# Mutating an antibody Fv against PilW

The target was the type IV pilus biogenesis/stability protein PilW from Plesiomonas.

Target sequence: MGLCAMRAGKTQEAEGYLIRALKHEPAKGSRLMLLADNELKSGNRAQAQFMLATYDRVLPPSADSLWMHIRLAKINNQYSALNQYGQQLAREYPQSQRYQQFLANEY

Starting Fv, numbered sequentially along each chain: VH: QVQLVQSGAEVKKPGASVKVSCKASGYTFTNNAIHWVRQAPGQGLEWMGYIDPKIDYTKYHQNFKDRVTMTRDTSISTAYMELSRLRSDDTAVYYCARGSGKKDYALFIDYWGQGTTVTVSS VL: DIVMSQSPSSLSASVGDRVTITCKSSQSLINSENGKDLLAWYQQKPGKSPKLLIYWASNLASGVPDRFSGSGSGTDFTLTISSLQPEDFATYYCQQNSNGYTFGQGTKLEIK

Folding the sequences together gives this model.
């Protein structure tokens, strides 16, 4: 998925395109969260936040989207949010690799 | 050295409740889940549930969910298990045990407390 | 609930013997995300707390002698002690953590 419109200051156009793409192919949500994770690893926090917010508007929570919320909450020192998302991950995805990473304090 | 030190033996009447404590040391208490496992005399191990003390999240085995409460006090690095409406077949040794904090096997238990004998006599 | 069945319930063996204990689960224990089995083995000596021997079905825990090994996948698992030592007198439990944390009923190993 190309996000060149965001670099050019066309964030609303990029968001609209992503929303339509995700509504058309909901399975792309996993790919979007992998890309968001790569953006966060690269230091592109704002990009990762945008991709996560776009995901959340169209798709229900997943282990990967909850993981992105946890990582961003940690980076932003939002410990109440970290607790909330951690509990949801534990409750809804207890056998996921993401919950195992959470238990191991890898966020 | 990782240690889990449990409260002392208890003798209870049927219908009462018991609360067993588990004080952790040698690691950061909130980094690891605490499981509770019991063992009746001459019997096998029976998992009761766990608490994630970082987020105060509990999961209970179906057989206990109506009678067990697991809590913690992070300020004193202590987990608690309370079992209510005790019956004679609740007589057992009750263990607390630490879930691993290592990513490759975080779901596995690596250290156990010494056990707390609870006797429920009619 | 996943039912864990161990065999045998007890056995006697001599120092130096090879010992095999089996564990069968009512459902596959393979974690679909990594292909590893959510199965552990524990040793419990009389009057003592259990001790982790094996995790992920075949990985030896820290400080466990290499005469212990775990094998199997899916629903059928084996703990092997290649050369039994006097200190191996204990009860052995398998445990699944794929859905809850269920233990097998135990295998009591007595040394002649």
């Amino acid at each position: 998925m190309g996000l060149c419109a965001m670099r050019a200051g066309k964030t609303q156009e990029a968001e609209g395109y992503l929303i339509r793409a995700l509504k058309h192919e909901p399975a792309k949500g996993s790919r979007l969260m992998l890309l968001a994770d790569n953006e966060l690893k690269s230091g592109n926090r704002a990009q990762a936040q945008f991709m996560l917010a776009t995901y959340d508007r169209v798709l229900p929570p997943s282990a990967d989207s909850l993981w992105m919320h946890i990582r961003l909450a940690k980076i932003n020192n939002q410990y109440s949010a970290l607790n909330q998302y951690g509990q949801q991950l534990a409750r809804e995805y207890p056998q996921s690799q993401r919950y195992q990473q959470f238990l191991a304090n890898e966020y | 050295q990782v240690q889990l030190v449990q409260s002392g033996a208890e003798v209870k009447k049927p219908g009462a409740s018991v609360k067993v404590s588990c004080k952790a040391s040698g690691y950061t208490f909130t980094n690891n889940a605490i499981h509770w496992v019991r063992q009746a005399p001459g019997q096998g191990l029976e998992w009761m549930g766990y608490i994630d003390p970082k987020i105060d999240y509990t999961k209970y085995h179906q057989n206990f969910k109506d009678r067990v409460t697991m809590t913690r006090d992070t300020s004193i690095s202590t987990a608690y298990m309370e079992l209510s409406r005790l019956r004679s077949d609740d007589t057992a040794v009750y263990y607390c045990a630490r879930g691993s904090g290592k990513k490759d096997y975080a779901l596995f238990i690596d250290y156990w407390g010494q056990g707390t004998t609870v006797t429920v006599s009619s | 609930d996943i039912v864990m069945s161990q065999s045998p319930s007890s056995l006697s063996a001599s120092v130096g013997d090879r010992v095999t204990i089996t564990c069968k689960s009512s459902q596959s224990l393979i974690n679909s995300e990594n292909g590893k089995d959510l199965l552990a083995w524990y040793q419990q000596k009389p009057g003592k707390s259990p001790k982790l021997l094996i995790y992920w079905a075949s990985n030896l825990a820290s400080g466990v002698p290499d005469r212990f090994s775990g094998s199997g996948s899916g629903t059928d698992f084996t703990l092997t002690i290649s050369s039994l030592q006097p200190e191996d007198f204990a009860t052995y439990y398998c445990q699944q953590n794929s859905n809850g944390y269920t233990f097998g009923q135990g295998t009591k190993l007595e040394i002649k």

Every structure and binding outcome here is a prediction from a modeled interface, not a measurement.

## Trial 1: heavy L107V

The binder was altered by heavy L107V, and its predicted grip on the target loosened. Heavy Leu107 in CDR-H3 had rested against target Gln100. Valine is shorter and may not have reached it, though the variant gave no reliable pose to check. The starting design remained the current lead.

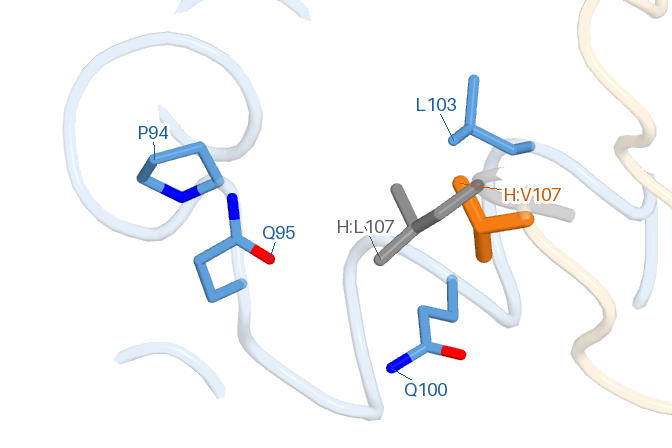
Heavy L107V overlaid on the earlier pose, with the old side chain gray, the new one orange, and target Pro94, Gln95, Gln100 and Leu103 blue. Here and below, any dashes link polar atoms that lie close in one sampled model; the discussion ignores those that don't recur across predictions.

## Trial 2: heavy I55E

Heavy I55E was likely a major setback. Heavy Ile55 in CDR-H2 had nestled against target Asn83, Gly86, Gln87 and Phe102, with a backbone hydrogen bond to that glutamine. The variant could not be placed with confidence. This snug helical patch probably suited a hydrocarbon much better than a charge that must shed water to enter.

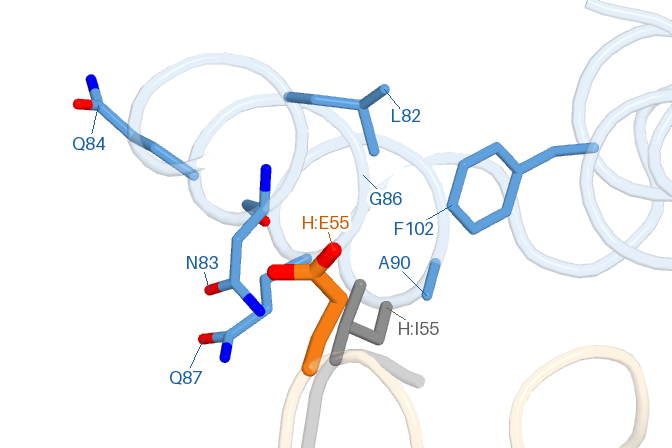
Heavy I55E overlaid on the earlier pose, near target Asn83, Gly86, Gln87 and Phe102.

## Trial 3: heavy G101V

Following heavy G101V, predicted binding was enhanced. Heavy Gly101 in CDR-H3 had only grazed target Leu103 and Ala104, whereas valine packed against both, and heavy Lys54 also reached target Leu103. The added nonpolar contact apparently outweighed two losses: heavy Ala106 packing against target Gln100, and a backbone hydrogen bond from light Ser98 to target Gln95. This variant became the current lead.

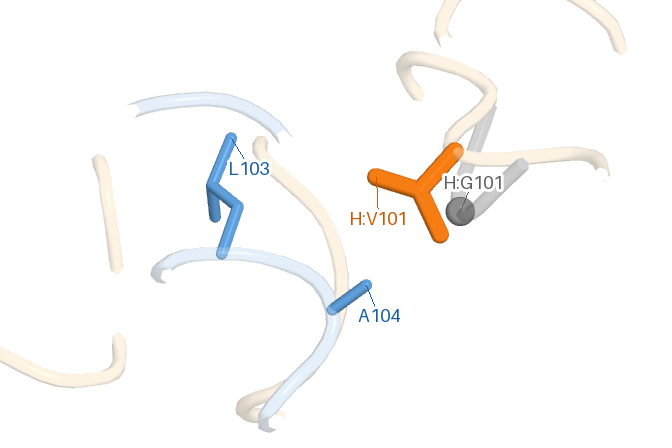
Heavy G101V beside target Leu103 and Ala104, with the old binder overlaid on the new pose.

## Trial 4: heavy N31V + light E33L

When heavy N31V + light E33L was modeled, the complex was strongly destabilized, and no dependable pose emerged. Heavy Asn31 in CDR-H1 had only brushed the target, but light Glu33 in CDR-L1 had lain against target Ser96 and Gln97, hydrogen bonding to the latter's backbone. A leucine side chain cannot make that bond, a plausible cost, although neither mutation was tested alone.

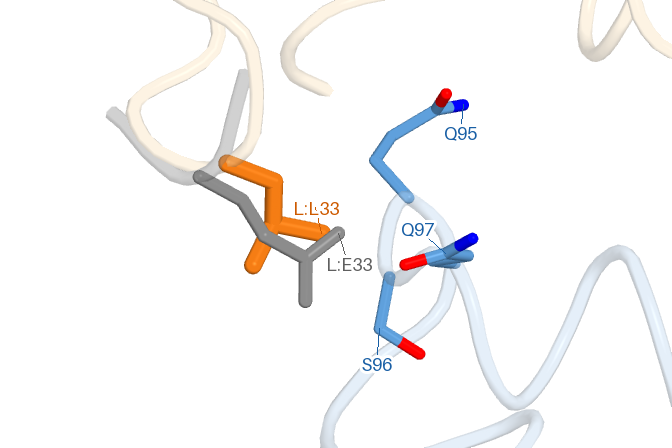
Light E33L overlaid on the earlier pose, near target Gln95, Ser96 and Gln97.

## Trial 5: heavy I55Q + light N97S

Heavy I55Q + light N97S loosened the predicted grip. Heavy Gln55 still met target Gln87 and Phe102 but lost the backbone hydrogen bond and the contacts with target Asn83 and Gly86, again suggesting a preference for isoleucine. Light Ser97 in CDR-L3 kept its backbone bond to target Gln95. That glutamine lost light Asn31 as a partner and gained light Gly100 and Tyr101, while heavy Asp52 met target Tyr99. Either mutation could have caused the decline.

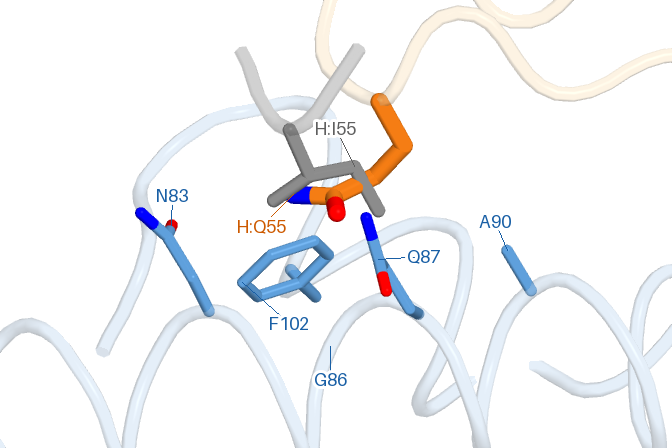
Heavy I55Q with target Asn83, Gly86, Gln87, Ala90 and Phe102.

## Trial 6: heavy N31W

Heavy N31W was likely a setback. The asparagine had skimmed target Leu103, Ala104 and Asn105, and tryptophan packed against only the last. Heavy Lys54 meanwhile traded its contact with target Leu103 for a hydrogen bond to the backbone of target Phe102. The bulky ring may have disturbed its neighbors more than it helped.

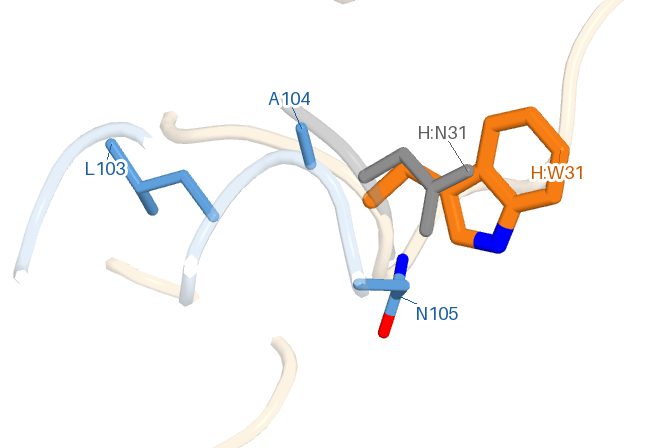
Heavy N31W with target Leu103, Ala104 and Asn105.

## Trial 7: heavy N32M + heavy Y105H

Following heavy N32M + heavy Y105H, predicted binding fell sharply, leaving no trustworthy pose. Heavy Asn32 in CDR-H1 had made only slight contact with target Leu103. Heavy Tyr105 in CDR-H3 had packed against target Gln100, Gln101 and Glu106, bonding to the first through its backbone and the last through its side chain. Histidine may have been too short to do the same, but the methionine could also have been responsible.

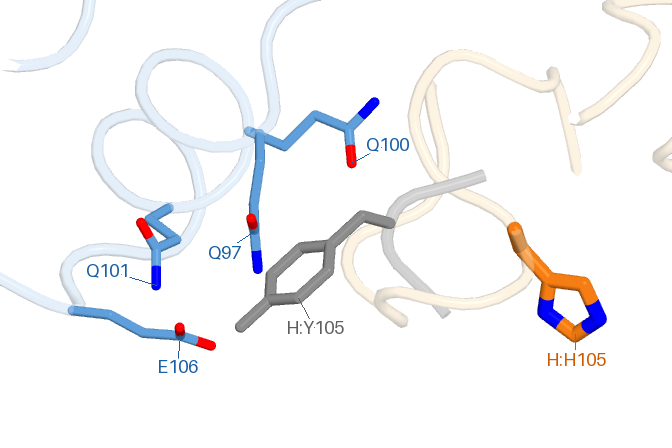
Heavy Y105H overlaid on the earlier pose, near target Gln97, Gln100, Gln101 and Glu106.

## Trial 8: heavy T30F

When heavy T30F was modeled, the complex was destabilized. Heavy Thr30 in CDR-H1 had sat at the edge of target Leu103; phenylalanine found no lasting partner, and the pose moved. Heavy Lys54 and Val101 lost target Leu103, and heavy Tyr57 lost target Arg91. New hydrogen bonds from heavy Asn31 and Lys54, and contact between heavy Leu107 and target Leu103, apparently did not compensate.

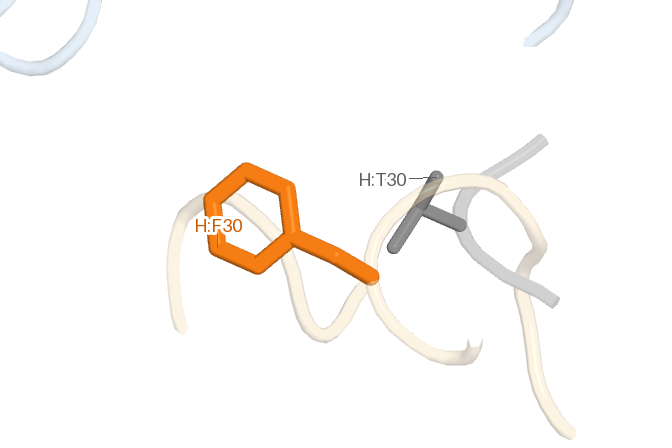
Heavy T30F, with no target residue near enough to draw.

## Trial 9: light L38D

The binder was altered by light L38D, and its predicted grip loosened greatly. Light Leu38 in CDR-L1 had supported target Gln95, and the variant had no convincing pose. A short, charged aspartate probably removed that packing surface and was costly to bury.

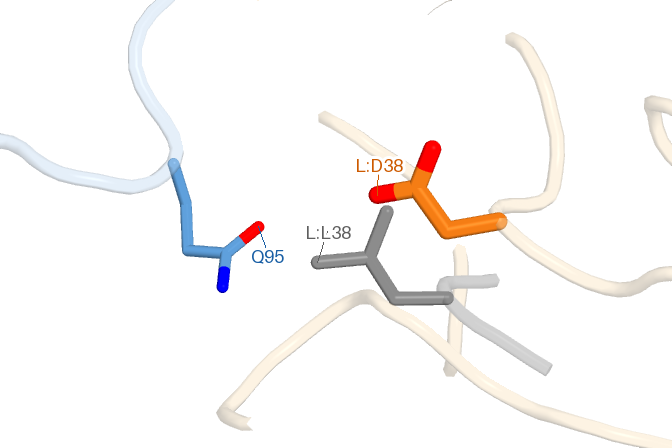
Light L38D with target Gln95.

## Trial 10: light N97Q

Light N97Q was likely a step backward. Glutamine kept the amide, added one methylene and made the same backbone hydrogen bond to target Gln95. The contacts did not explain the decline.

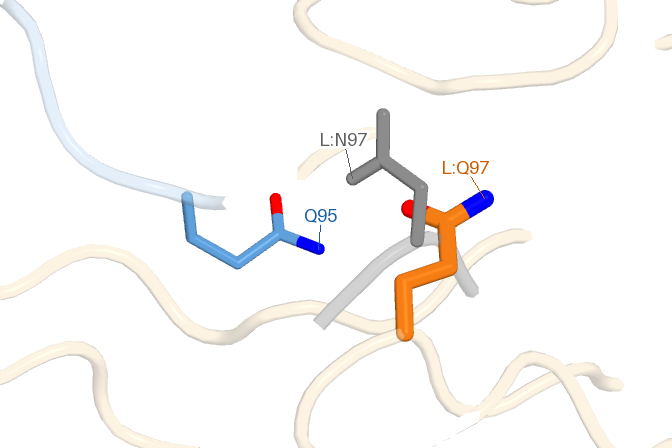
Light N97Q with target Gln95.

## Trial 11: heavy N32L

Following heavy N32L, predicted binding was greatly reduced, and the Fv could not be reliably positioned. The asparagine's faint contact with target Leu103 hardly accounted for this. Since the methionine variant also fared badly, a small polar residue here may have helped to shape CDR-H1.

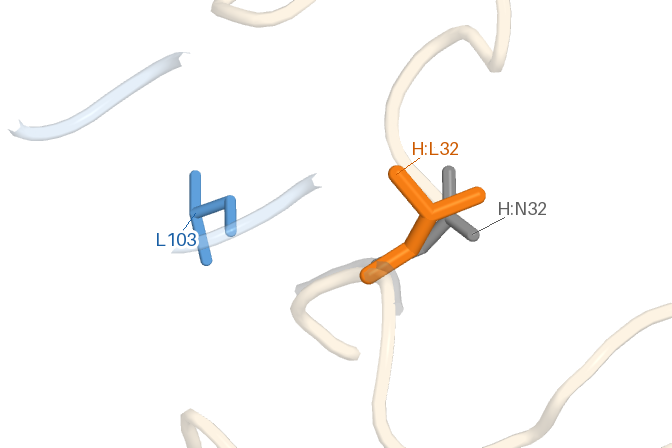
Heavy N32L with target Leu103.

## Trial 12: heavy T30I + heavy K54S

When heavy T30I + heavy K54S was modeled, the complex was severely destabilized and its pose became uncertain. Heavy Lys54 in CDR-H2 had laid its long side chain against target Phe102 and Leu103, which serine probably could not span. Heavy Thr30 was peripheral, but replacing it had already hurt once, so both mutations remained suspects.

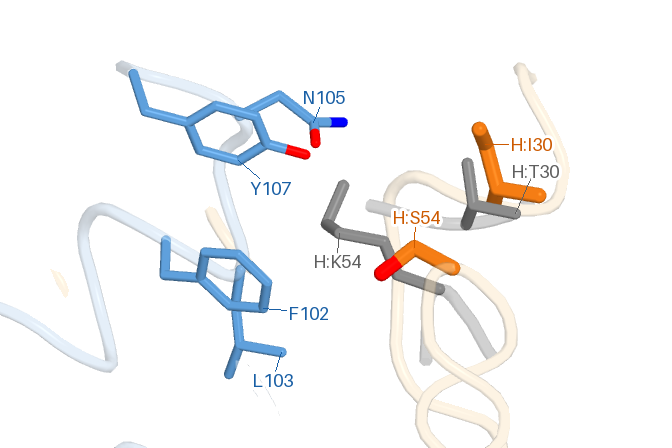
Heavy T30I + heavy K54S with target Phe102, Leu103, Asn105 and Tyr107.

## Trial 13: heavy Y105L + light L38F

Heavy Y105L + light L38F left the predicted grip far looser, with no credible pose. Leucine lacked the ring and hydroxyl that heavy Tyr105 had offered target Gln100, Gln101 and Glu106, while light Phe38 may have crowded target Gln95. Their effects could not be separated, and the current lead still carried only heavy G101V.

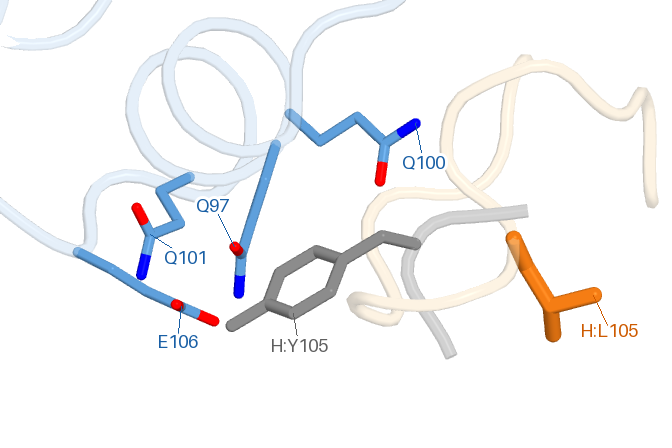
Heavy Y105L overlaid on the earlier pose, near target Gln97, Gln100, Gln101 and Glu106.

## Trial 14: heavy A106G

Heavy A106G was likely a large improvement. Both residues at this CDR-H3 position merely grazed target Gln100, and the gains appeared elsewhere. Heavy Asn31 packed against target Ala104, heavy Lys54 hydrogen bonded to the backbone of target Leu103, and light Tyr101 bonded to target Gln95. Removing the methyl group may have freed the loop to let the Fv settle more closely. The mutation joined heavy G101V in the current lead.

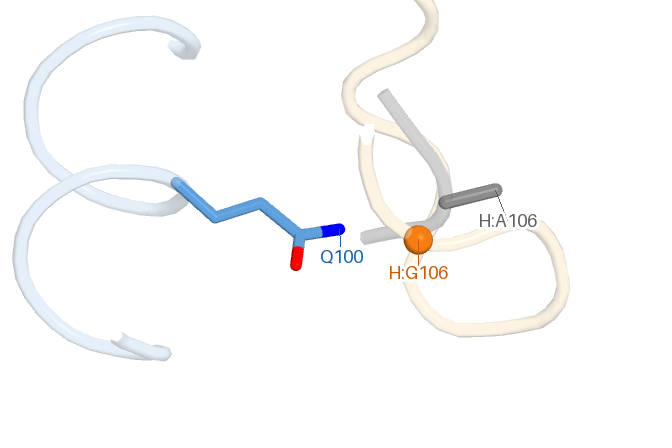
Heavy A106G with target Gln100.

## Trial 15: heavy N31T + heavy D52F

Following heavy N31T + heavy D52F, predicted binding dropped steeply, and no reliable pose was found. Heavy Asp52 in CDR-H2 had hydrogen bonded to target Tyr99, which a bulky phenyl ring cannot do. Threonine may also have upset the contact between heavy Asn31 and target Ala104, so the cause stayed unresolved.

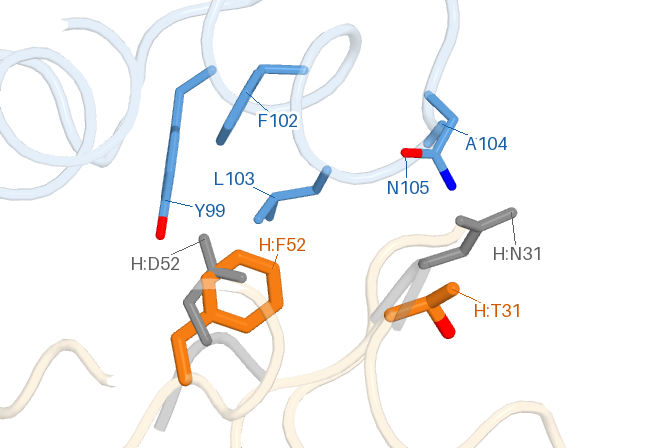
Heavy N31T + heavy D52F with target Tyr99, Phe102, Leu103, Ala104 and Asn105.

## Trial 16: heavy A33L + heavy G99S

When heavy A33L + heavy G99S was modeled, the complex was stabilized. Heavy Ala33 in CDR-H1 had scarcely reached target Leu103, whereas leucine packed against it and target Tyr99. Heavy position 99 in CDR-H3 made no consistent contact before or after. Heavy Asn31 gained target Leu103, heavy Tyr57 gained target Gln87, and heavy Leu107 exchanged target Gln95 for Tyr99. Leucine plausibly filled a hydrophobic gap, but serine could have helped indirectly. Both mutations were kept.

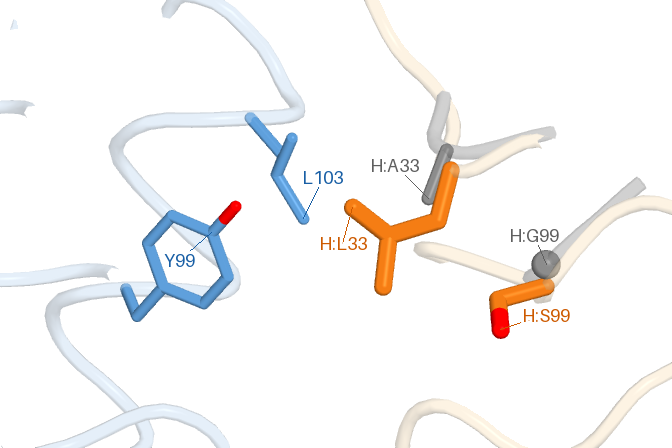
Heavy A33L + heavy G99S with target Tyr99 and Leu103.

## The resulting design: heavy A33L + G99S + G101V + A106G

This last lead was the best overall, with a confidently modeled interface and predicted binding far better than the starting design's.

Final Fv: VH: QVQLVQSGAEVKKPGASVKVSCKASGYTFTNNLIHWVRQAPGQGLEWMGYIDPKIDYTKYHQNFKDRVTMTRDTSISTAYMELSRLRSDDTAVYYCARSSVKKDYGLFIDYWGQGTTVTVSS VL: DIVMSQSPSSLSASVGDRVTITCKSSQSLINSENGKDLLAWYQQKPGKSPKLLIYWASNLASGVPDRFSGSGSGTDFTLTISSLQPEDFATYYCQQNSNGYTFGQGTKLEIK

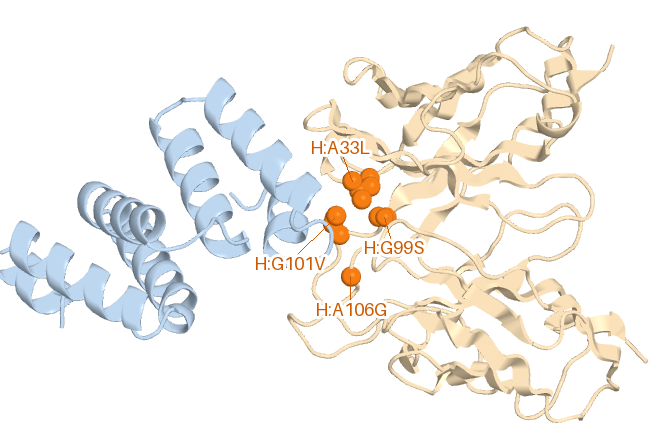
The whole final complex, with the target pale blue, the binder pale orange, and side chains that differ from the start as orange spheres.

## What this target wants from a binder

The predictions favored medium-sized aliphatic side chains around target Tyr99, Leu103 and Ala104, supplied by heavy Leu33, Val101 and Leu107, with glycine at heavy position 106. Nearby, they favored hydrophobic heavy Ile55 and long heavy Lys54 against target Phe102, while aromatic heavy Tyr57 covered target Gln87, Ala90 and Arg91.

Hydrogen bonds completed the modeled interface. Heavy Asp52 engaged target Tyr99, and the backbones of heavy Val101 and Lys102 engaged target Gln100. Light Asn31, Asn97 and Tyr101 bonded to target Gln95, which rested on nonpolar light Leu38, and light Glu33 held the backbone of target Gln97.

The predictions disfavored acidic residues at heavy 55 or light 38, large aromatics at heavy 30 or 31, leucine at heavy 32, valine at heavy 107 and glutamine at light 97. Replacing heavy Asp52, Lys54 or Tyr105, or light Glu33, also looked risky, although that evidence came only from paired mutations.